The target is SixA, a phosphohistidine phosphatase from a Desulfurococcaceae archaeon. The site is a strand near its C-terminus, together with neighbouring loops and helices, and the binder is an 89-residue miniprotein.

Target sequence: MLIALMRHGEAEPKKPGVSDDERSLTQDGRLQVIKVASVLGLKPRYVVSSPLKRALETAEIVAGILGVSEVLQRDELLPEYFSLDNLRHLLNSMSLDNKDVVMLVGHSPSLEEVIQELLGGFRIYLSPGALACLEVRYPDLSNSSLKLYLRPELIK

Starting binder: HEDDELPVIFAMSFDFEVGGRKHTLAAVFIDRFSEKKKIKDLSKEEKEALLEFLEDTYDVFSDIFEENNFEELAKKLEEQYEKEKEKIQ

Backbone model:
């Protein structure tokens, strides 16, 4: 099966009086996401997002471009909760098989940490709006490999 | 709308193997000049833009290999970069 792990686009900086949970994407952040989604060439069965506003906005842009009708929100994708174990929990809850494609929208550095674990120590960086697509053996997520790596600054 | 798709002038990939696993790094240059062109038909300005994209892409991929201590792959990547650069020049 394929999992596409995407970091949310650039978000507005923290400001006094604005909750961190409610930070929106900047205009540049929206453009980052549009660029990656427009060249992806995959249609996921599910688009799943962290419930934080910047991640949900990212996922909604992606779903709209890819023609996915609904974005699912999952707490497993929150920065403090995303781990290999919680990724397994999330995927097992969706009745998936090895032909499915799932997009997951989350946060740095937890995305990169889990990707490194999946890839057997091979490290990658995700800039805002960047995406790594991994082929995984479902359900145990063993023997994963990187199949696509897209950064919006490299889509010109 | 269906006409909103951007044509791709150049896409590159670098396929490699580490620990018995096959990986692919990919990058895409989207046509900002509104029409598909062959490399030979590009203006000087368009070739310079494509060369800059190529350099930036291989710098990012090289950094990935260096951070992971993949020296042999970094050398193979550099060889591919020089070949692709020659095609554009």
């Amino acid at each position: 099966m394929l999992i596409a792990l995407m970091r949310h686009g650039e978000a507005e900086p923290k400001k006094p009086g604005v909750s961190d949970d409610e930070r929106s994407l900047t205009q540049d952040g929206r453009l980052q996401v549009i660029k990656v989604a427009s060249v992806l060439g995959l249609k996921p069965r599910y688009v799943v997002s962290s419930p934080l506003k910047r991640a949900l906005e990212t996922a909604e842009i992606v779903a709209g471009i890819l023609g996915v009708s609904e974005v699912l929100q999952r707490d497993e994708l929150l920065p403090e909760y995303f781990s290999l174990d919680n990724l397994r929990h999330l995927l097992n809850s969706m009745s998936l098989d090895n032909k499915d494609v799932v997009m997951l929208v989350g946060h740095s550095p937890s995305l990169e940490e889990v990707i490194q674990e999946l890839l057997g120590g091979f490290r990658i960086y995700l800039s805002p709006g960047a995406l790594a697509c991994l082929e995984v053996r479902y359900p145990d997520l063993s023997n994963s490999s990187l199949k696509l790596y897209l950064r919006p600054e490299l889509i010109k | 709308h269906e006409d909103d798709e951007l044509p791709v002038i150049f896409a590159m990939s670098f396929d490699f193997e580490v620990g018995g696993r096959k990986h692919t790094l990919a990058a895409v240059f989207i046509d900002r000049f509104s029409e598909k062109k062959k490399i030979k038909d590009l203006s000087k300005e368009e070739k310079e833009a494509l060369l800059e994209f190529l350099e930036d892409t291989y710098d990012v991929f090289s950094d990935i290999f260096e951070e992971n201590n993949f020296e042999e792959l970094a050398k193979k990547l550099e060889e591919q970069y020089e070949k692709e650069k020659e095609k554009i020049q």

The binder's second strand pairs with the target's through backbone hydrogen bonds between binder Thr24 and target Leu146, while its first helix lies across target Phe122, Tyr149 and Leu154. All structures and outcomes here are computed, and none is measured. Each candidate is made from and compared with the working design, the best so far.

What does G19K do in a binder loop?

Prediction: It scores about the same and is set aside. Glycine has no lasting target contact, and lysine only grazes target Gly120, apparently too little to matter.

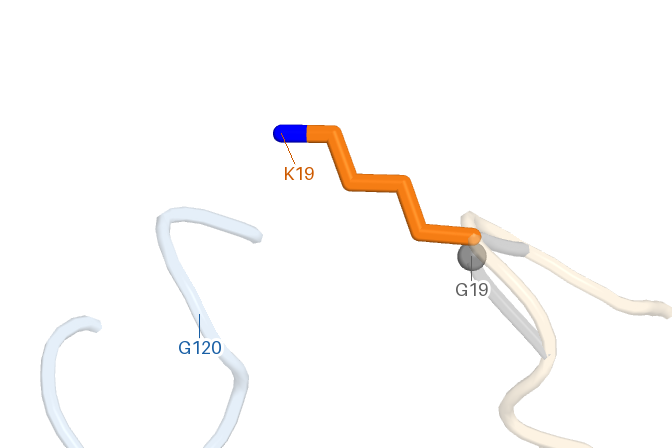
G19K beside target Gly120, with the old side chain gray, the new one orange and target residues blue. Dashes in these pictures mark polar contacts in a single prediction; the text follows the consensus of the predictions, so the two can differ.

How does F16W/L25Q fare, with one substitution in each of the binder's first two strands?

Prediction: It is strongly disfavored by the calculation. Binder Phe16 rests on target Phe122 and binder Leu25 on target Tyr149, but the candidate has no reliable placement. Tryptophan may crowd the first contact, or polar glutamine may spoil the second.

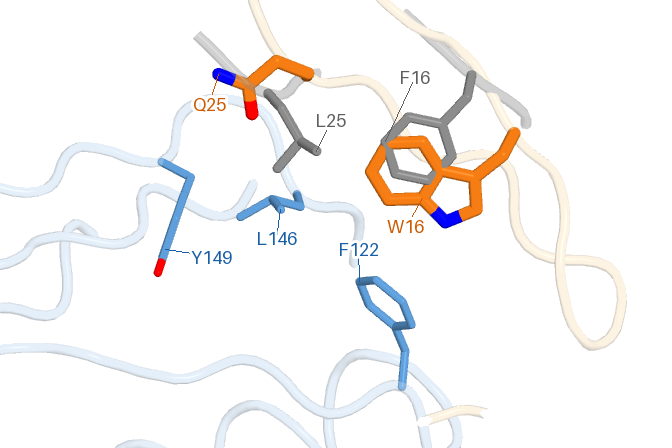
F16W/L25Q with target Phe122, Leu146 and Tyr149.

What about N68K/F70L, where the binder's first helix meets a loop?

Prediction: This pair scores below the working design. Binder Asn68 touches target Phe122 and Arg123 and hydrogen-bonds to the Arg123 backbone, whereas lysine keeps none of this. Leucine still reaches Phe122 as phenylalanine does, so the lysine is the likelier cause, although contacts also shift elsewhere.

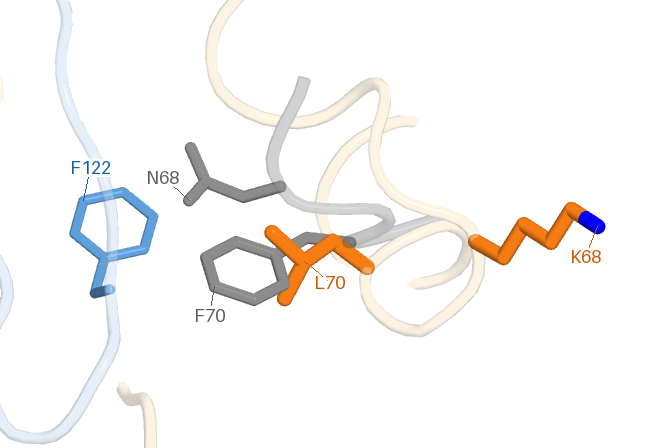
N68K/F70L near target Phe122, with the old binder laid onto the new pose.

Does A26F, in the binder's second strand, change anything?

Prediction: The calculation has no real preference. Alanine brushes target residues 148 to 150, while phenylalanine settles against Leu148. That gain may be offset by losses elsewhere, including binder Ile30's backbone bond to target Lys156.

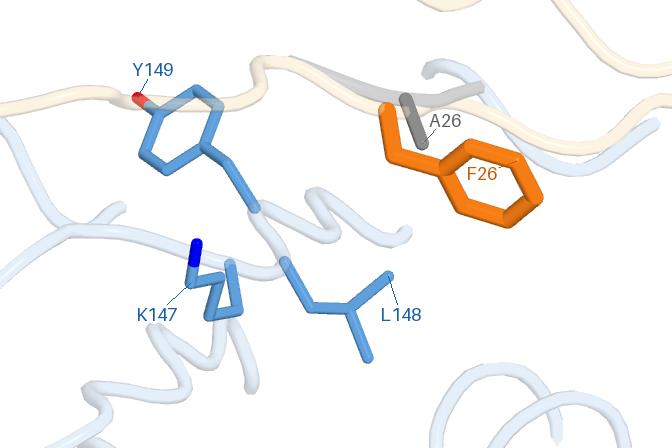
A26F with target Lys147, Leu148 and Tyr149.

What follows from combining R21K/I30P/F70D?

Prediction: The candidate scores level with the working design. Lysine keeps binder Arg21's contact with target Asn143 but loses its hydrogen bonds to the Leu118 and Ser144 backbones. Proline retains target Ile155 while giving up Val39 and the Lys156 backbone bond, and aspartate leaves target Phe122. Binder Val18 and Phe65 now reach Phe122, perhaps compensating.

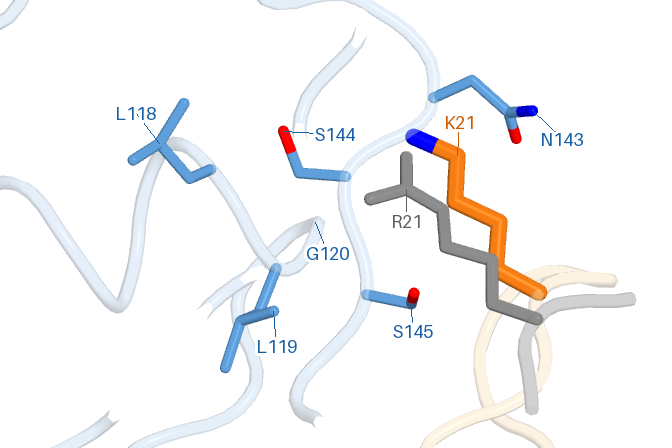
R21K with target Leu118, Asn143 and Ser144.

How does the binder's first helix respond to I64V?

Prediction: Binding is predicted to be about unchanged. Isoleucine spans target Phe122 and Tyr149, while the shorter valine reaches only Phe122. Binder Phe61 picks up Tyr149, which may make up the difference.

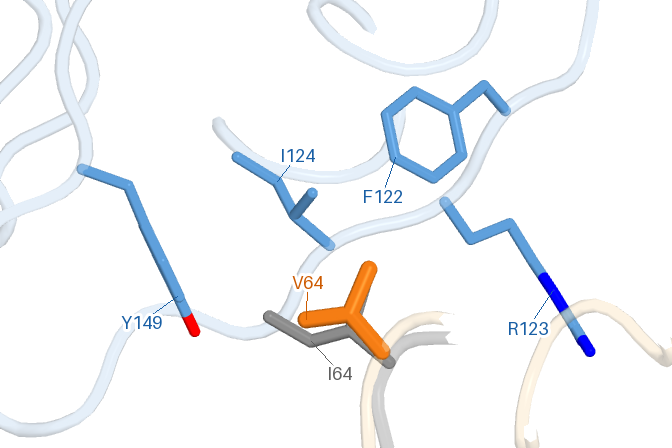
I64V with target Phe122 and Tyr149.

What happens with F53W/F70L, in that helix and the following loop?

Prediction: It is predicted to bind more tightly and becomes the working design. Binder Phe53 rests on target Leu154, whereas tryptophan, whose ring carries an NH donor, hydrogen-bonds to that residue's backbone and lies against target Lys156. Binder Leu70 stays on target Phe122, joined by binder Phe65. The new bond is a plausible explanation, but neither substitution is tested alone.

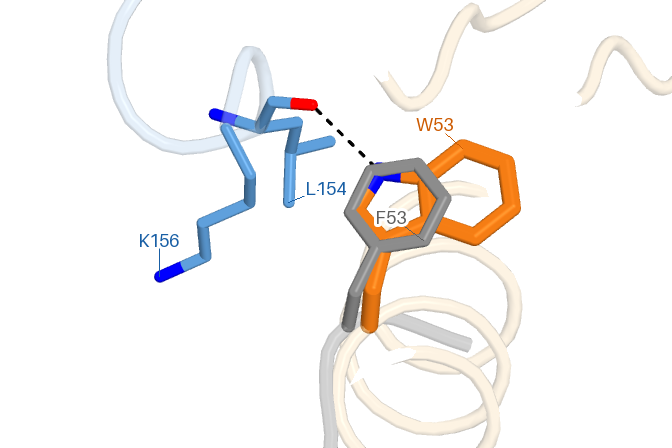
F53W with target Leu154 and Lys156.

How does R21E/F61Y compare, changing the binder's second strand and first helix?

Prediction: It is disfavored by the calculation. Glutamate touches target Asn143 but cannot donate arginine's hydrogen bonds to the Leu118 and Ser144 backbones. Tyrosine, like phenylalanine, meets target Tyr149. Since the lysine candidate loses those bonds without a net penalty, the negative charge or the added hydroxyl may be the cost.

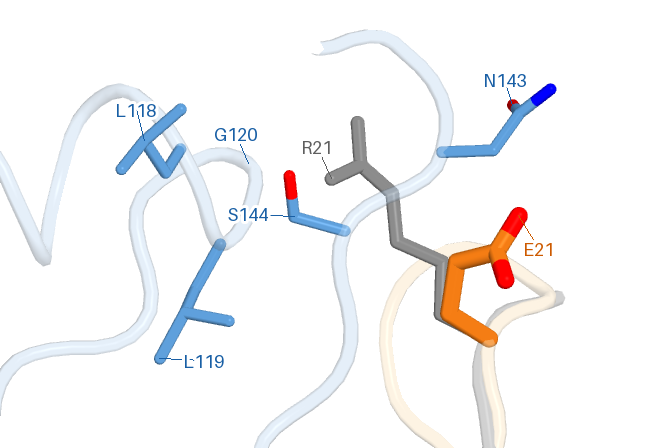
R21E with target Leu118, Asn143 and Ser144.

Where does L25D/N68A leave the binder?

Prediction: It scores far below the working design, with no dependable pose. Aspartate puts a charge where leucine covers target Tyr149, and alanine lacks the amide that asparagine offers the target Arg123 backbone. Both positions also appear in earlier disfavored pairs, but their effects remain entangled.

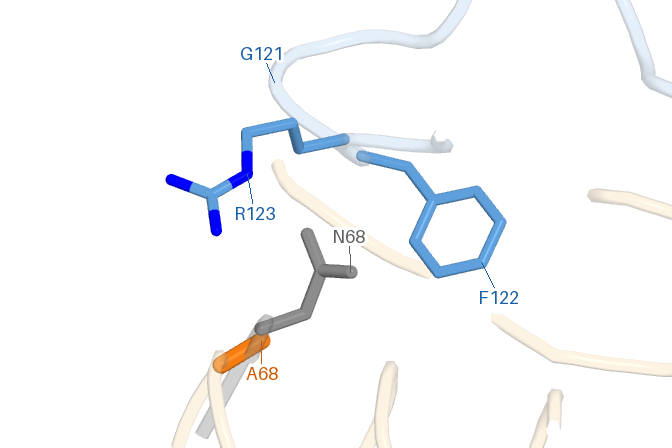
N68A with target Gly121, Phe122 and Arg123.

What is the effect of V60P/F61R, midway along the binder's first helix?

Prediction: Much weaker binding is predicted, and the complex is too uncertain to read. Binder Val60 normally touches target Arg151 and Leu154, and binder Phe61 touches target Tyr149. Proline tends to break helices and arginine brings charge to an aromatic contact, so either could be responsible.

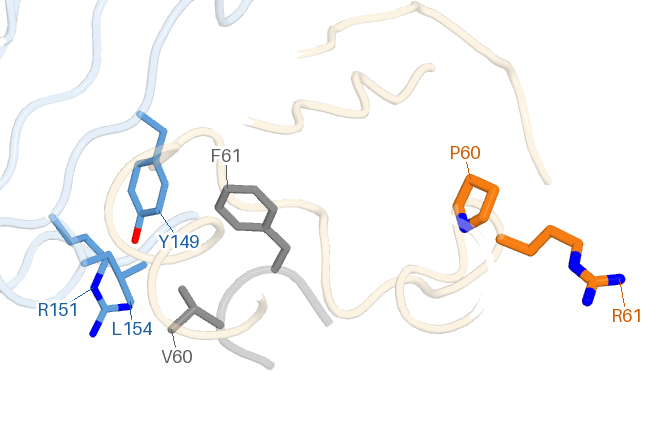
V60P/F61R laid onto the earlier design's pose, with target Tyr149, Arg151 and Leu154.

How is I64K received in the same helix?

Prediction: This single substitution scores far below the working design and yields no trustworthy placement. Isoleucine sits against target Phe122 and Tyr149, and lysine would probably bury a charge between those rings.

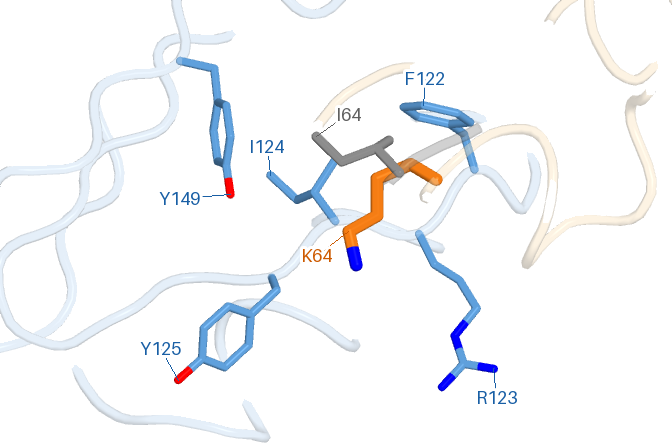
I64K with target Phe122, Ile124 and Tyr149.

What does I30P do by itself in the binder's second strand?

Prediction: It is neither favored nor disfavored, so isoleucine stays. Proline trades a contact with target Val39 for one with Ile155, and binder Asp56 forms a salt bridge with target Lys156. The end of this strand seems adaptable.

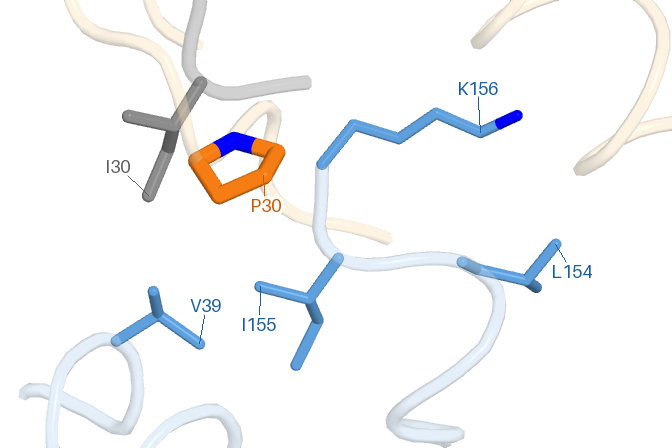
I30P with target Val39, Ile155 and Lys156.

And what of I64L?

Prediction: It scores on a par with the working design. Leucine keeps target Tyr149 and exchanges Phe122 for Ile124. Together with valine and lysine, this suggests that nonpolar character matters more here than exact shape.

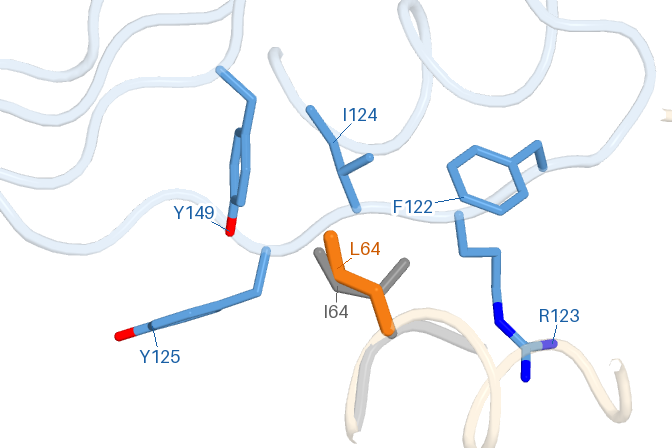
I64L with target Phe122, Ile124 and Tyr149.

What comes of A27Q in the binder's second strand?

Prediction: It is favored by the calculation and is carried forward. Alanine has no persistent target contact, but glutamine reaches far enough to hydrogen-bond to the target Arg151 backbone and lean on Leu154. Binder Thr24 and Val28 also gain contacts with target Lys147 and Val39, respectively. The new bond probably helps seat the strand.

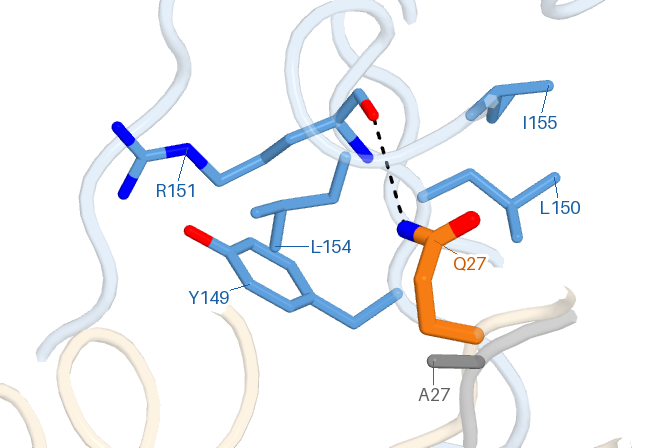
A27Q with target Leu150, Arg151 and Leu154.

How does the calculation treat F29Y/F61D?

Prediction: The pair is heavily disfavored, and no convincing complex emerges. Binder Phe29 lies against target Lys156 and binder Phe61 against target Tyr149. Replacing a ring with charged aspartate seems more disruptive than adding a hydroxyl, though the two are not separated.

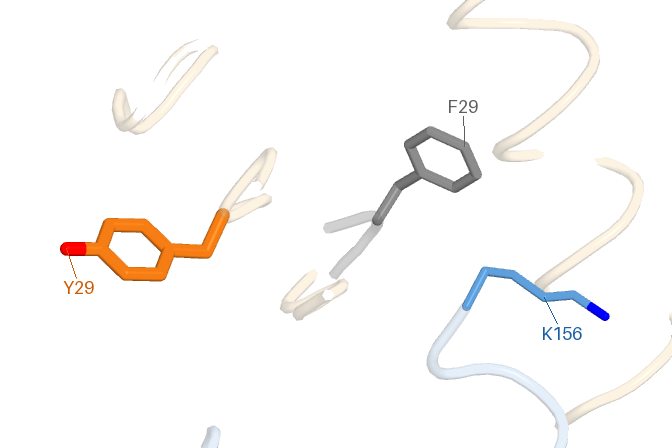
F29Y laid onto the earlier design's pose, with target Lys156.

What about V18Y/R32P/I39V, in the binder's first strand and loops?

Prediction: It scores above the working design and replaces it. Binder Val18 has no stable contact, while tyrosine spreads over target Gly121 and Phe122. Proline, like arginine, only skims target Lys156, and binder position 39 makes no regular contact with either side chain. Binder Arg21 also gains packing with target Ser144. The tyrosine is the most visible explanation, but the other two could act through the binder's fold.

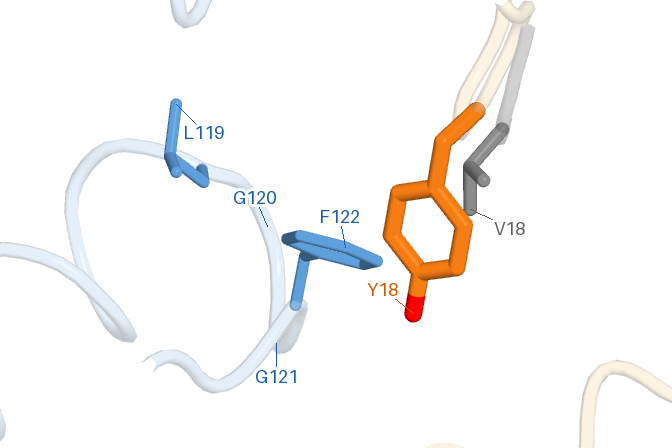
V18Y with target Gly120, Gly121 and Phe122.

What does Q27Y do in the binder's second strand?

Prediction: It is predicted to bind more weakly. Tyrosine keeps glutamine's contacts with target Leu150 and Leu154 and adds Tyr149, but loses the Arg151 backbone bond. Binder Val28 and Phe61 also leave target Val39 and Tyr149, respectively. A well-placed amide appears to be worth more here than a bulky ring.

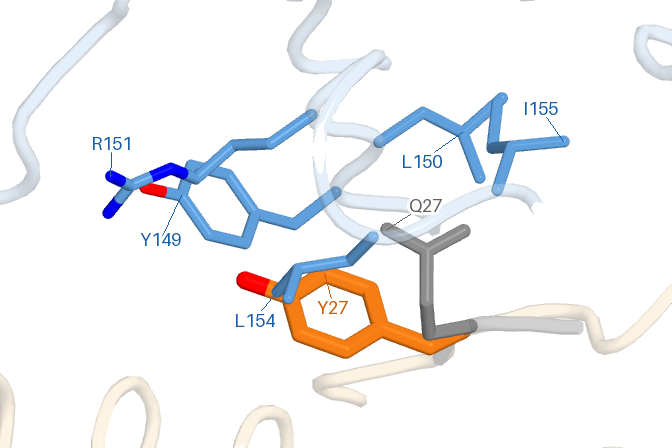
Q27Y with target Tyr149, Leu150, Arg151 and Leu154.

The best design overall carries V18Y/A27Q/R32P/I39V/F53W/F70L. It scores far above the starting binder, and its interface is predicted with confidence.

Final binder: HEDDELPVIFAMSFDFEYGGRKHTLAQVFIDPFSEKKKVKDLSKEEKEALLEWLEDTYDVFSDIFEENNLEELAKKLEEQYEKEKEKIQ

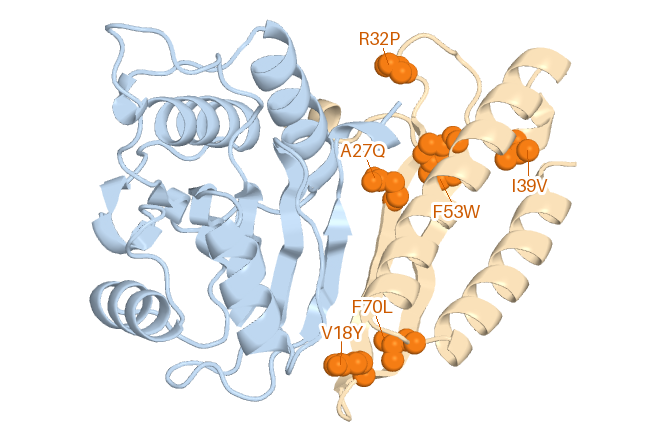
The whole final complex, with the target pale blue, the binder pale orange and side chains that differ from the start as orange spheres.

The predictions favor a binder that pairs a strand with target Leu146 and covers target Phe122 and Tyr149 with nonpolar or aromatic side chains. Binder Phe16, Tyr18, Phe65 and Leu70 gather on Phe122, binder Leu25 and Phe61 meet Tyr149, and binder position 64 lies against both, accepting isoleucine, valine or leucine. Around this core, the favored design offers hydrogen bonds to the target's backbone: binder Gln27 to Arg151, Trp53 to Leu154 and Asn68 to Arg123. Of these, only the glutamine is tested alone.

The calculation disfavors lysine at binder position 64 and tyrosine in place of Gln27. Combined substitutions also caution against polar or charged replacements for binder Leu25 and Phe61, proline at helical position 60, glutamate at 21 and the loss of Asn68. Binder positions 19, 26 and 30 tolerate the changes tried, without predicted gain.